# Mutating a nanobody against a Pseudomonas PAAR protein

The target is a zinc-binding Pro-Ala-Ala-Arg (PAAR) domain-containing protein from Pseudomonas.

Target sequence: MTYVVREGDSTTTGGVVLSASGSHMWEDRRLARMGDPVWCELCAQVGFIAQGNPTFIDELVAVATHGQAVRCGCADGTHHLIASQDQLQADMEATIDIPKDMAEKARKRAKHMTRARRKSHEPLA

Starting nanobody, numbered sequentially along the chain: QVQLQESGGGLVQAGGSLRLSCAVSGITVSDYVMYWYRQAPGKQRELVAIIIRNGRMPYADSAKGRFTISRDNTKNTVYLQMDNLKPEDTAVYYCNADDSYDDYWGQGTQVTVSS

Computed backbone of the complex, before any changes:
């Protein structure tokens, strides 16, 4: 299906798209894109959108559509996006995987969000 | 200037309750995804609860059924109600605001649960 996924949409593990980075909104929710953080209820971790639809590009990043994968702490193939609307669509069914460098940035952000690392600081004298 | 200030921590007996507050200025809490984190001595900071812009509220496994995140937009404040507290809940608790672009942290409030 080509239905666009947005911030706050559910996922197959009982999760939710936490924050969407799209430059556009549909019905007051931002469009979700590859790399955006997703809560995984099954593994209780923050993951990220690992696939997008290349026929809908938002500022050089593919927008996510229904059924595309989330990468989290679960086995591959477990976690997929569920679009909550059926009017805004990509032009056709198509899927690309998140590029490696974007995946690394998204993974680091998701790990930070799951267990925010304490930044070290020196005590003032 | 954006400021997040946690309060409501203290010493409490096991089985007791506390309500933490995160008073926010300089941003509107409903525009951000709001988080509670905690850090026990010698451990990594860990996620406790989330309230996203549309009001859904994911919880870490350690918090489910005992903790409740909420938001009062008229006071620009986020809360963490903590019930049935256990010694392992002893930590500094932090609130955090994130919108994919900006990331703001509070200074933390100490929660100590005695057995």
């Amino acid at each position: 299906m080509t239905y666009v996924v947005r911030e706050g949409d559910s996922t197959t593990t009982g999760g939710v798209v936490l924050s969407a980075s799209g430059s556009h909104m549909w019905e007051d929710r931002r469009l979700a894109r590859m790399g955006d953080p997703v809560w995984c209820e099954l593994c209780a971790q923050v993951g990220f959108i690992a696939q997008g639809n290349p026929t809908f590009i938002d500022e050089l990043v593919a927008v996510a559509t229904h059924g595309q994968a989330v990468r989290c702490g679960c086995a591959d193939g477990t976690h997929h996006l569920i679009a909550s609307q059926d009017q805004l669509q990509a032009d056709m069914e198509a899927t690309i995987d998140i590029p490696k460098d974007m995946a690394e940035k998204a993974r680091k952000r998701a790990k930070h969000m799951t267990r925010a690392r304490r930044k070290s600081h020196e005590p003032l004298a | 200037q954006v400021q997040l200030q946690e309060s409501g921590g203290g010493l409490v007996q096991a089985g007791g309750s506390l309500r933490l507050s995160c008073a926010v200025s300089g941003i509107t809490v409903s525009d951000y995804v709001m988080y509670w984190y905690r850090q026990a001595p010698g451990k990594q900071r860990e996620l406790v609860a989330i309230i996203i812009r549309n009001g859904r509220m994911p919880y870490a496994d350690s918090a489910k059924g005992r903790f409740t995140i909420s938001r009062d937009n008229t006071k620009n404040t986020v809360y963490l109600q903590m019930d049935n507290l256990k010694p392992e809940d002893t930590a500094v608790y932090y609130c955090n605001a994130d919108d994919s672009y900006d990331d703001y942290w509070g200074q933390g409030t100490q929660v100590t649960v005695s057995s």

All structures and binding outcomes here come from prediction, and none has been measured.

Trial 1. R53K+Y59E changes two CDR2 residues: R53 packs against the target's E7 and forms a salt bridge with it, while Y59 only grazes the target's W39. For binding to the target, the pair is predicted to be strongly detrimental. The variant has no reliable pose, so we cannot read its contacts or assign blame to either mutation. The starting design remains the running best.

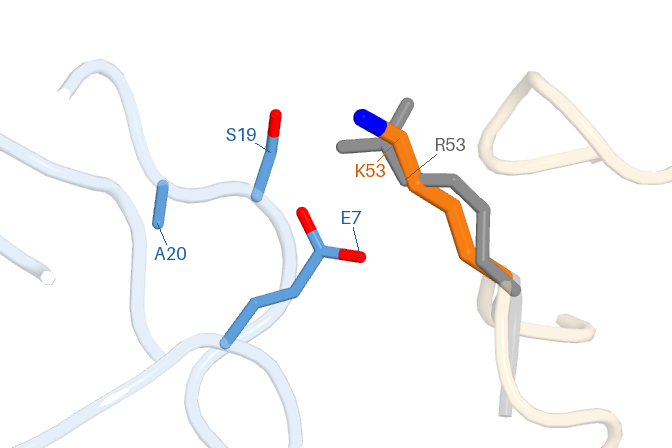
R53K near the target's E7, S19 and A20, with the variant laid onto the earlier pose, the old side chain gray, the new one orange and target residues blue. These views use one predicted model apiece and draw its polar contacts as dashes; the description keeps to bonds found in a majority of the models.

Trial 2. D102E lengthens an acidic CDR3 residue that has no steady contact with the target. The predicted effect on binding is negligible, and the mutation is not kept. E102 also stays clear of the target, which probably explains the tolerance, although the binder's S100 gains a backbone hydrogen bond to the target's S19.

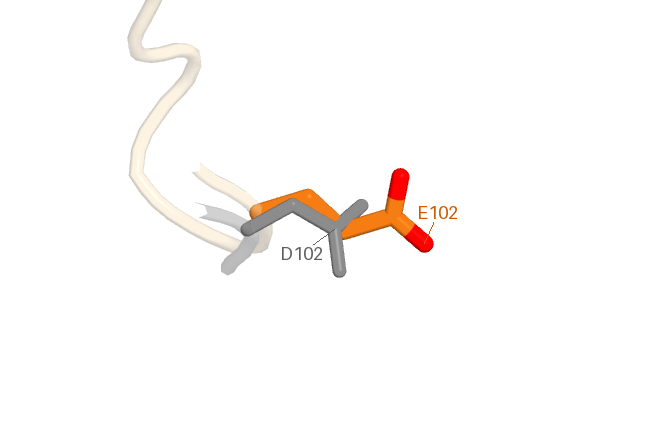
D102E, with no target residue close enough to be drawn.

Trial 3. D99Q removes the charge from a CDR3 residue that only brushes the target's S19. Our calculations indicate that it disfavors complex formation, so it is dropped. Q99 makes no steady contact. The binder's S100 and Y101 lose their hydrogen bonds to the target's S19 and S21 backbone, respectively, and R53 stops packing on the target's E7. D99 may therefore help position other residues while touching little itself.

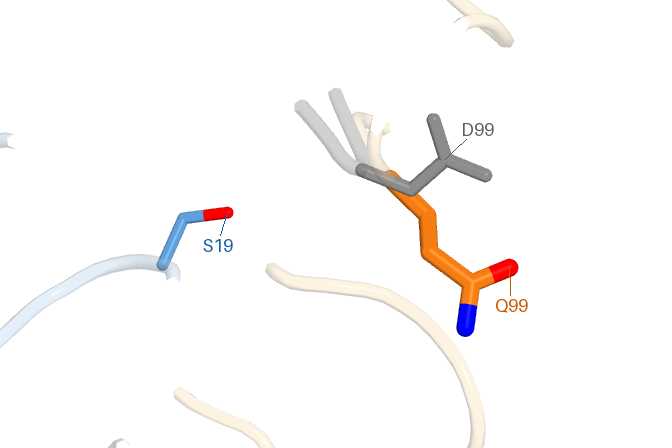
D99Q beside the target's S19.

Trial 4. I50R puts arginine in place of a CDR2 isoleucine that packs on the target's L18. The variant is predicted to bind far worse and is discarded. No dependable pose emerges. A plausible reason is that a long, charged side chain is costly to bury against a hydrophobic surface.

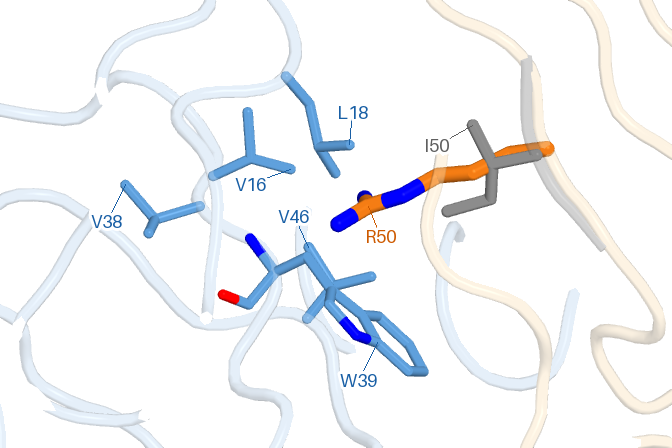
I50R, laid onto the earlier pose, near the target's V16, L18, V38, W39 and V46.

Trial 5. Y35A removes a CDR1 aromatic ring that rests on M113, in a target helix. The variant's computed affinity is higher than that of the running best, and Y35A is carried forward. A35 has no steady contact, but the binder's V33 now packs on the target's S19. The tyrosine may have been too bulky to let CDR1 settle, a reminder that a residue can touch the target without helping.

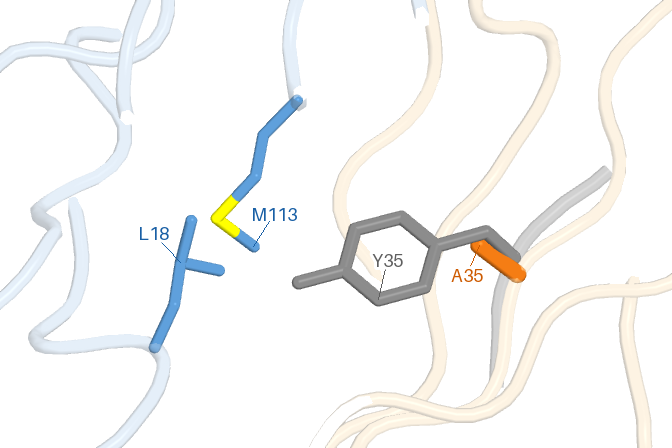
Y35A near the target's L18 and M113.

Trial 6. V33L+D103E lengthens V33 in CDR1, which packs on the target's S19, and D103 in CDR3, which hydrogen-bonds to the target's H112. Against the running best, the variant is predicted to bind tighter, and both mutations are kept. L33 packs on the target's L18, a natural hydrophobic partner. E103 retains the hydrogen bond and adds packing against H112. Extra reach could help at either site, but this trial cannot separate them.

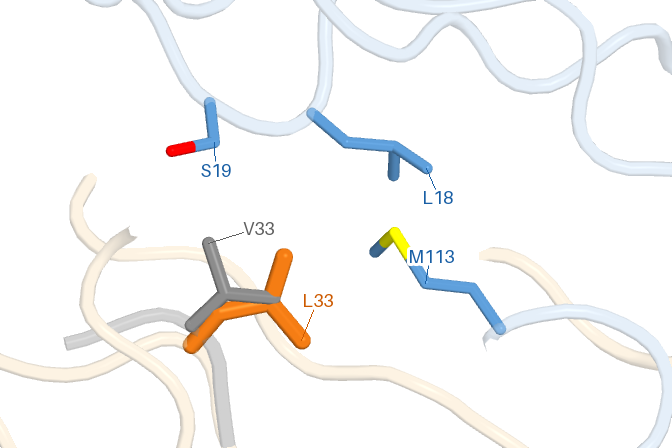
V33L near the target's L18, S19 and M113.

Trial 7. R53T shortens and neutralizes the CDR2 residue that forms the salt bridge with the target's E7. For binding, the mutation is predicted to be highly detrimental, and it is dropped. T53 scarcely reaches E7, the pose shifts, and the binder's framework residue L47 loses its packing on the target's T114. Arginine seems to help anchor the whole nanobody.

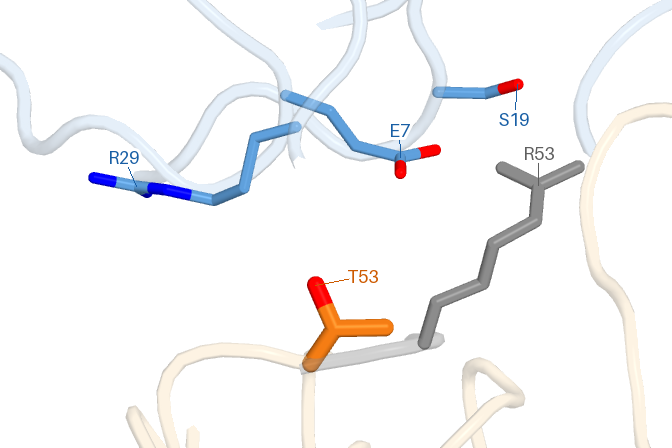
R53T near the target's E7, S19 and R29.

Trial 8. P58V replaces a CDR2 proline that packs on W39, in a target strand. The modelled effect on binding is favorable, and P58V joins the running best. V58 packs on the same tryptophan, so the contacts do not explain the gain. Valine may fit the ring better, or the backbone may benefit from losing proline's constraint.

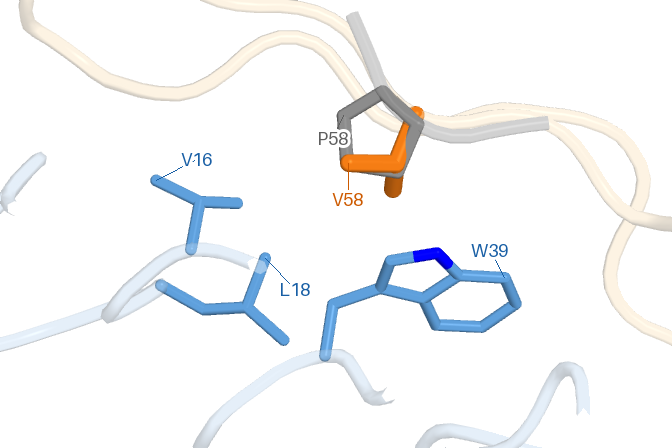
P58V near the target's V16, L18 and W39.

Trial 9. R53H replaces the arginine that, in the running best, both pairs with the target's E7 and hydrogen-bonds to its S19. Our calculations indicate that it disfavors complex formation, and R53 stays. H53 only grazes the target's E7 and D28, although the binder's R56 gains a hydrogen bond to the target's G15 backbone. Histidine is shorter and mostly uncharged at neutral pH, so it probably cannot sustain the salt bridge.

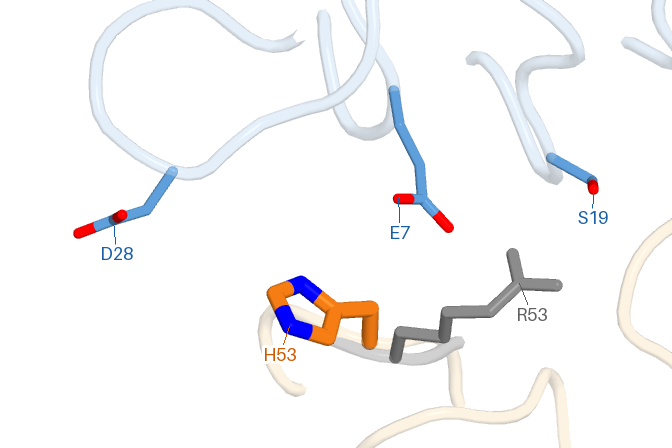
R53H near the target's E7, S19 and D28.

Trial 10. S100A removes a CDR3 hydroxyl from a residue that hydrogen-bonds to the target's S19 and R109. The variant is expected to bind about equally well and is not adopted. A100 loses both bonds and only brushes R109. These bonds may be worth little because water can satisfy the same groups.

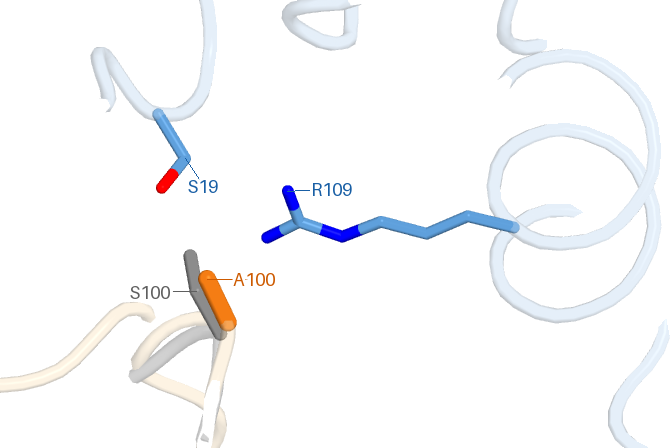
S100A beside the target's S19 and R109.

Trial 11. I52L+R53K alters CDR2 where I52 packs on the target's L18 and R53 engages its E7 and S19. Computed affinity is much lower than that of the running best, so neither mutation is kept. L52 packs on the target's V16 and L18, and K53 retains the salt bridge but loses the bond to S19. The binder's R56 trades its hydrogen bond to the target's G8 backbone for bonds to G14 and G15, and S100 lets go of the target's R109. Either mutation could be responsible, but preserving the salt bridge does not by itself appear sufficient.

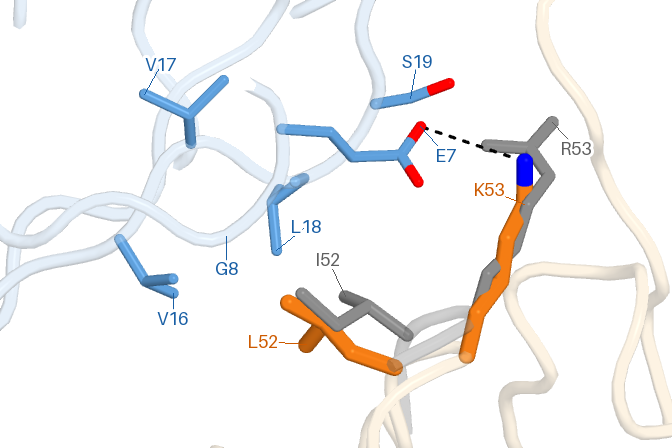
I52L+R53K near the target's E7, G8, V16, V17, L18 and S19.

Trial 12. L33V+V58L shortens the binder residue packed on the target's L18 and enlarges the one packed on its W39. Against the running best, the variant is predicted to bind far more weakly, and it is set aside. V33 barely reaches L18 or S19, while L58 touches the target's V16 as well as W39. In the binder's framework, L47 loses its packing on the target's T114, and Y94 gains a hydrogen bond to the target's R118. The fit may have changed, though this pair alone cannot tell us which mutation matters.

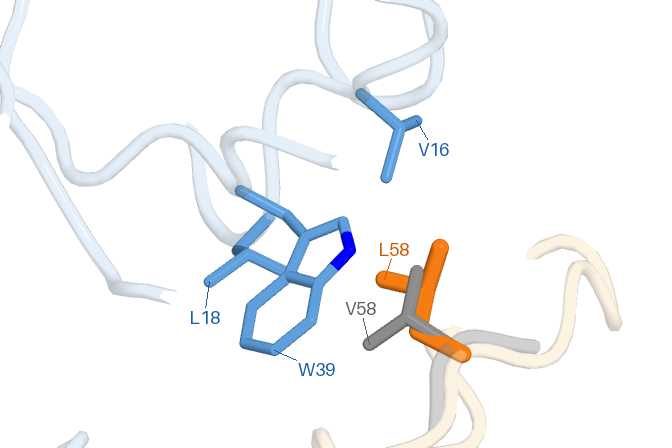
V58L from the double mutant, near the target's V16, L18 and W39.

Trial 13. V58L alone enlarges the CDR2 valine that sits against the target's W39. For binding, it is predicted to be strongly detrimental, so V58 stays. L58 again reaches the target's V16, and the binder's R56 loses its hydrogen bond to the target's G8 backbone. Leucine may crowd a space that suits valine, and this mutation could account for the previous trial's loss.

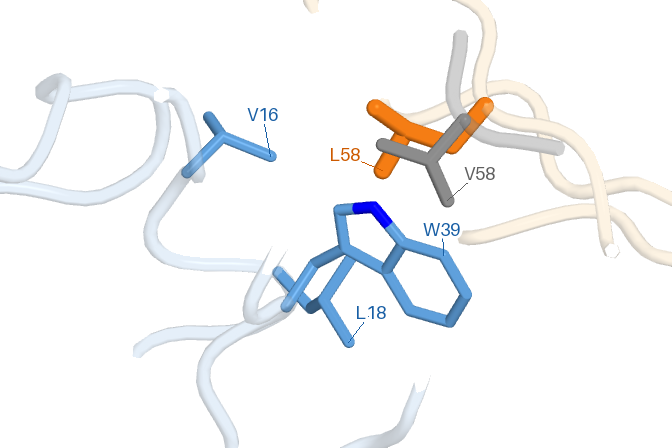
V58L alone, near the target's V16, L18 and W39.

Trial 14. L33H+I50M replaces two binder residues that both pack on the target's L18. The modelled effect is very unfavorable, and both mutations are dropped. H33 packs on the target's E7, L18 and S19 and hydrogen-bonds to them, but M50 only skims L18 and M113. The binder's I52 loses its packing on L18, and D98 loses its salt bridge with the target's R109. New polar contacts apparently fail to offset these losses, though neither mutation is isolated.

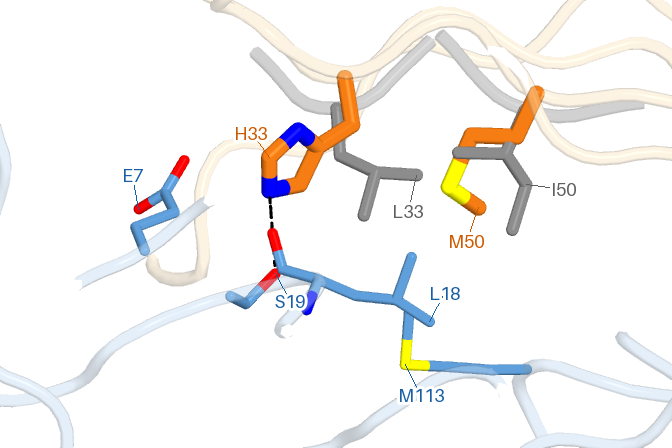
L33H+I50M near the target's E7, L18, S19 and M113.

Trial 15. L33P puts proline in CDR1 where leucine packs on the target's L18. Our calculations indicate that it disfavors complex formation, and it is not kept. P33 makes only glancing contact with the target's L18 and S19, while the binder's D99 gains a backbone hydrogen bond to the target's R109. The cost could come from lost packing or from proline's restriction of the backbone.

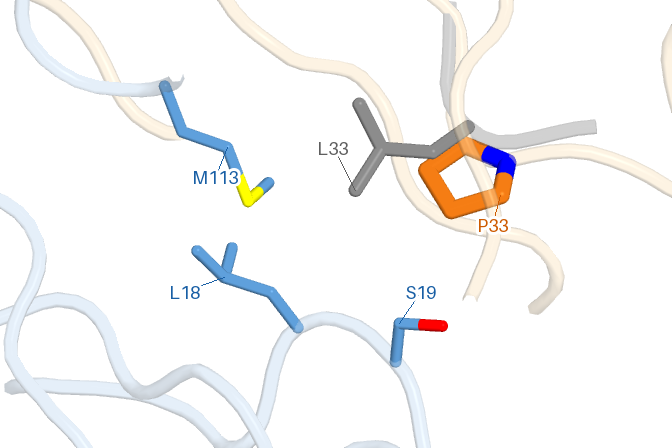
L33P near the target's L18, S19 and M113.

Trial 16. L33V restores the starting residue in place of the leucine against the target's L18. The variant is predicted to bind about equally well, and the running best keeps L33. V33 touches the target's L18 and S19 as lightly as proline does, so proline's penalty more likely comes from its backbone. The result also hints that D103E supplied the gain in trial 6, although that mutation is never tested alone.

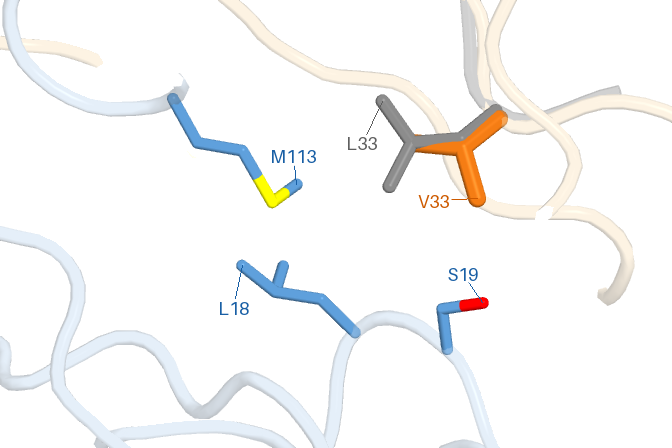
L33V near the target's L18, S19 and M113.

Trial 17. N54F+R56H changes two CDR2 residues. N54 grazes the target's E7, G8 and R29, while R56 packs on its V16 and hydrogen-bonds to S10 and the G8 backbone. Computed affinity is lower than that of the running best, and the pair is dropped. F54 packs on E7 and R29, while H56 keeps the V16 contact but loses the hydrogen bonds. Histidine's shorter reach is a plausible cause, but F54 may also contribute.

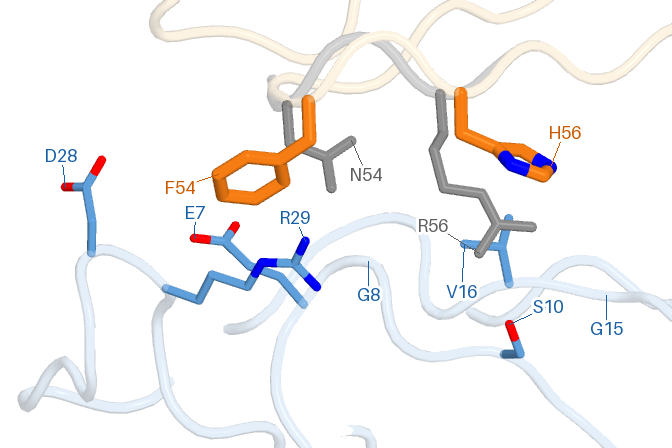
N54F+R56H near the target's E7, G8, S10, G15, V16, D28 and R29.

The best design overall carries V33L+Y35A+P58V+D103E. It has a confidently modelled interface and is predicted to bind far better than the starting nanobody.

Final sequence: QVQLQESGGGLVQAGGSLRLSCAVSGITVSDYLMAWYRQAPGKQRELVAIIIRNGRMVYADSAKGRFTISRDNTKNTVYLQMDNLKPEDTAVYYCNADDSYDEYWGQGTQVTVSS

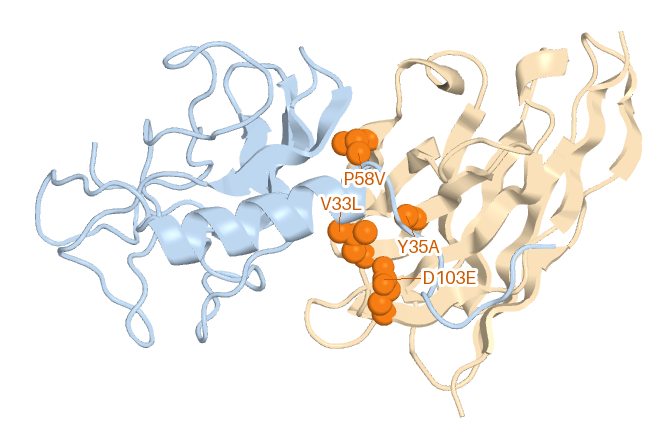
The whole final complex, with the target pale blue, the binder pale orange and side chains that differ from the start as orange spheres.

Against this target, the predictions favor closely fitting aliphatic side chains on the hydrophobic patch: the binder's I50 and I52 on the target's L18, and V58 on its W39. Binder position 33 accepts leucine or valine, and position 35 does better with alanine than tyrosine.

Around that patch, they favor arginine at binder position 53, facing the target's E7, and tentatively at 56, facing its G8 and S10. In CDR3, they support keeping D99 and probably E103, which meets the target's H112, while positions 100 and 102 tolerate the small changes tried. The binder's framework residues Y37, R45, L47 and W105 hold the target's M113 to R118 stretch, and its K64 and D98 pair with the target's E41 and R109, but none of these is tested by mutation.

The predictions argue against arginine at binder position 50, short uncharged residues at 53, leucine at 58, proline at 33 and glutamine at 99.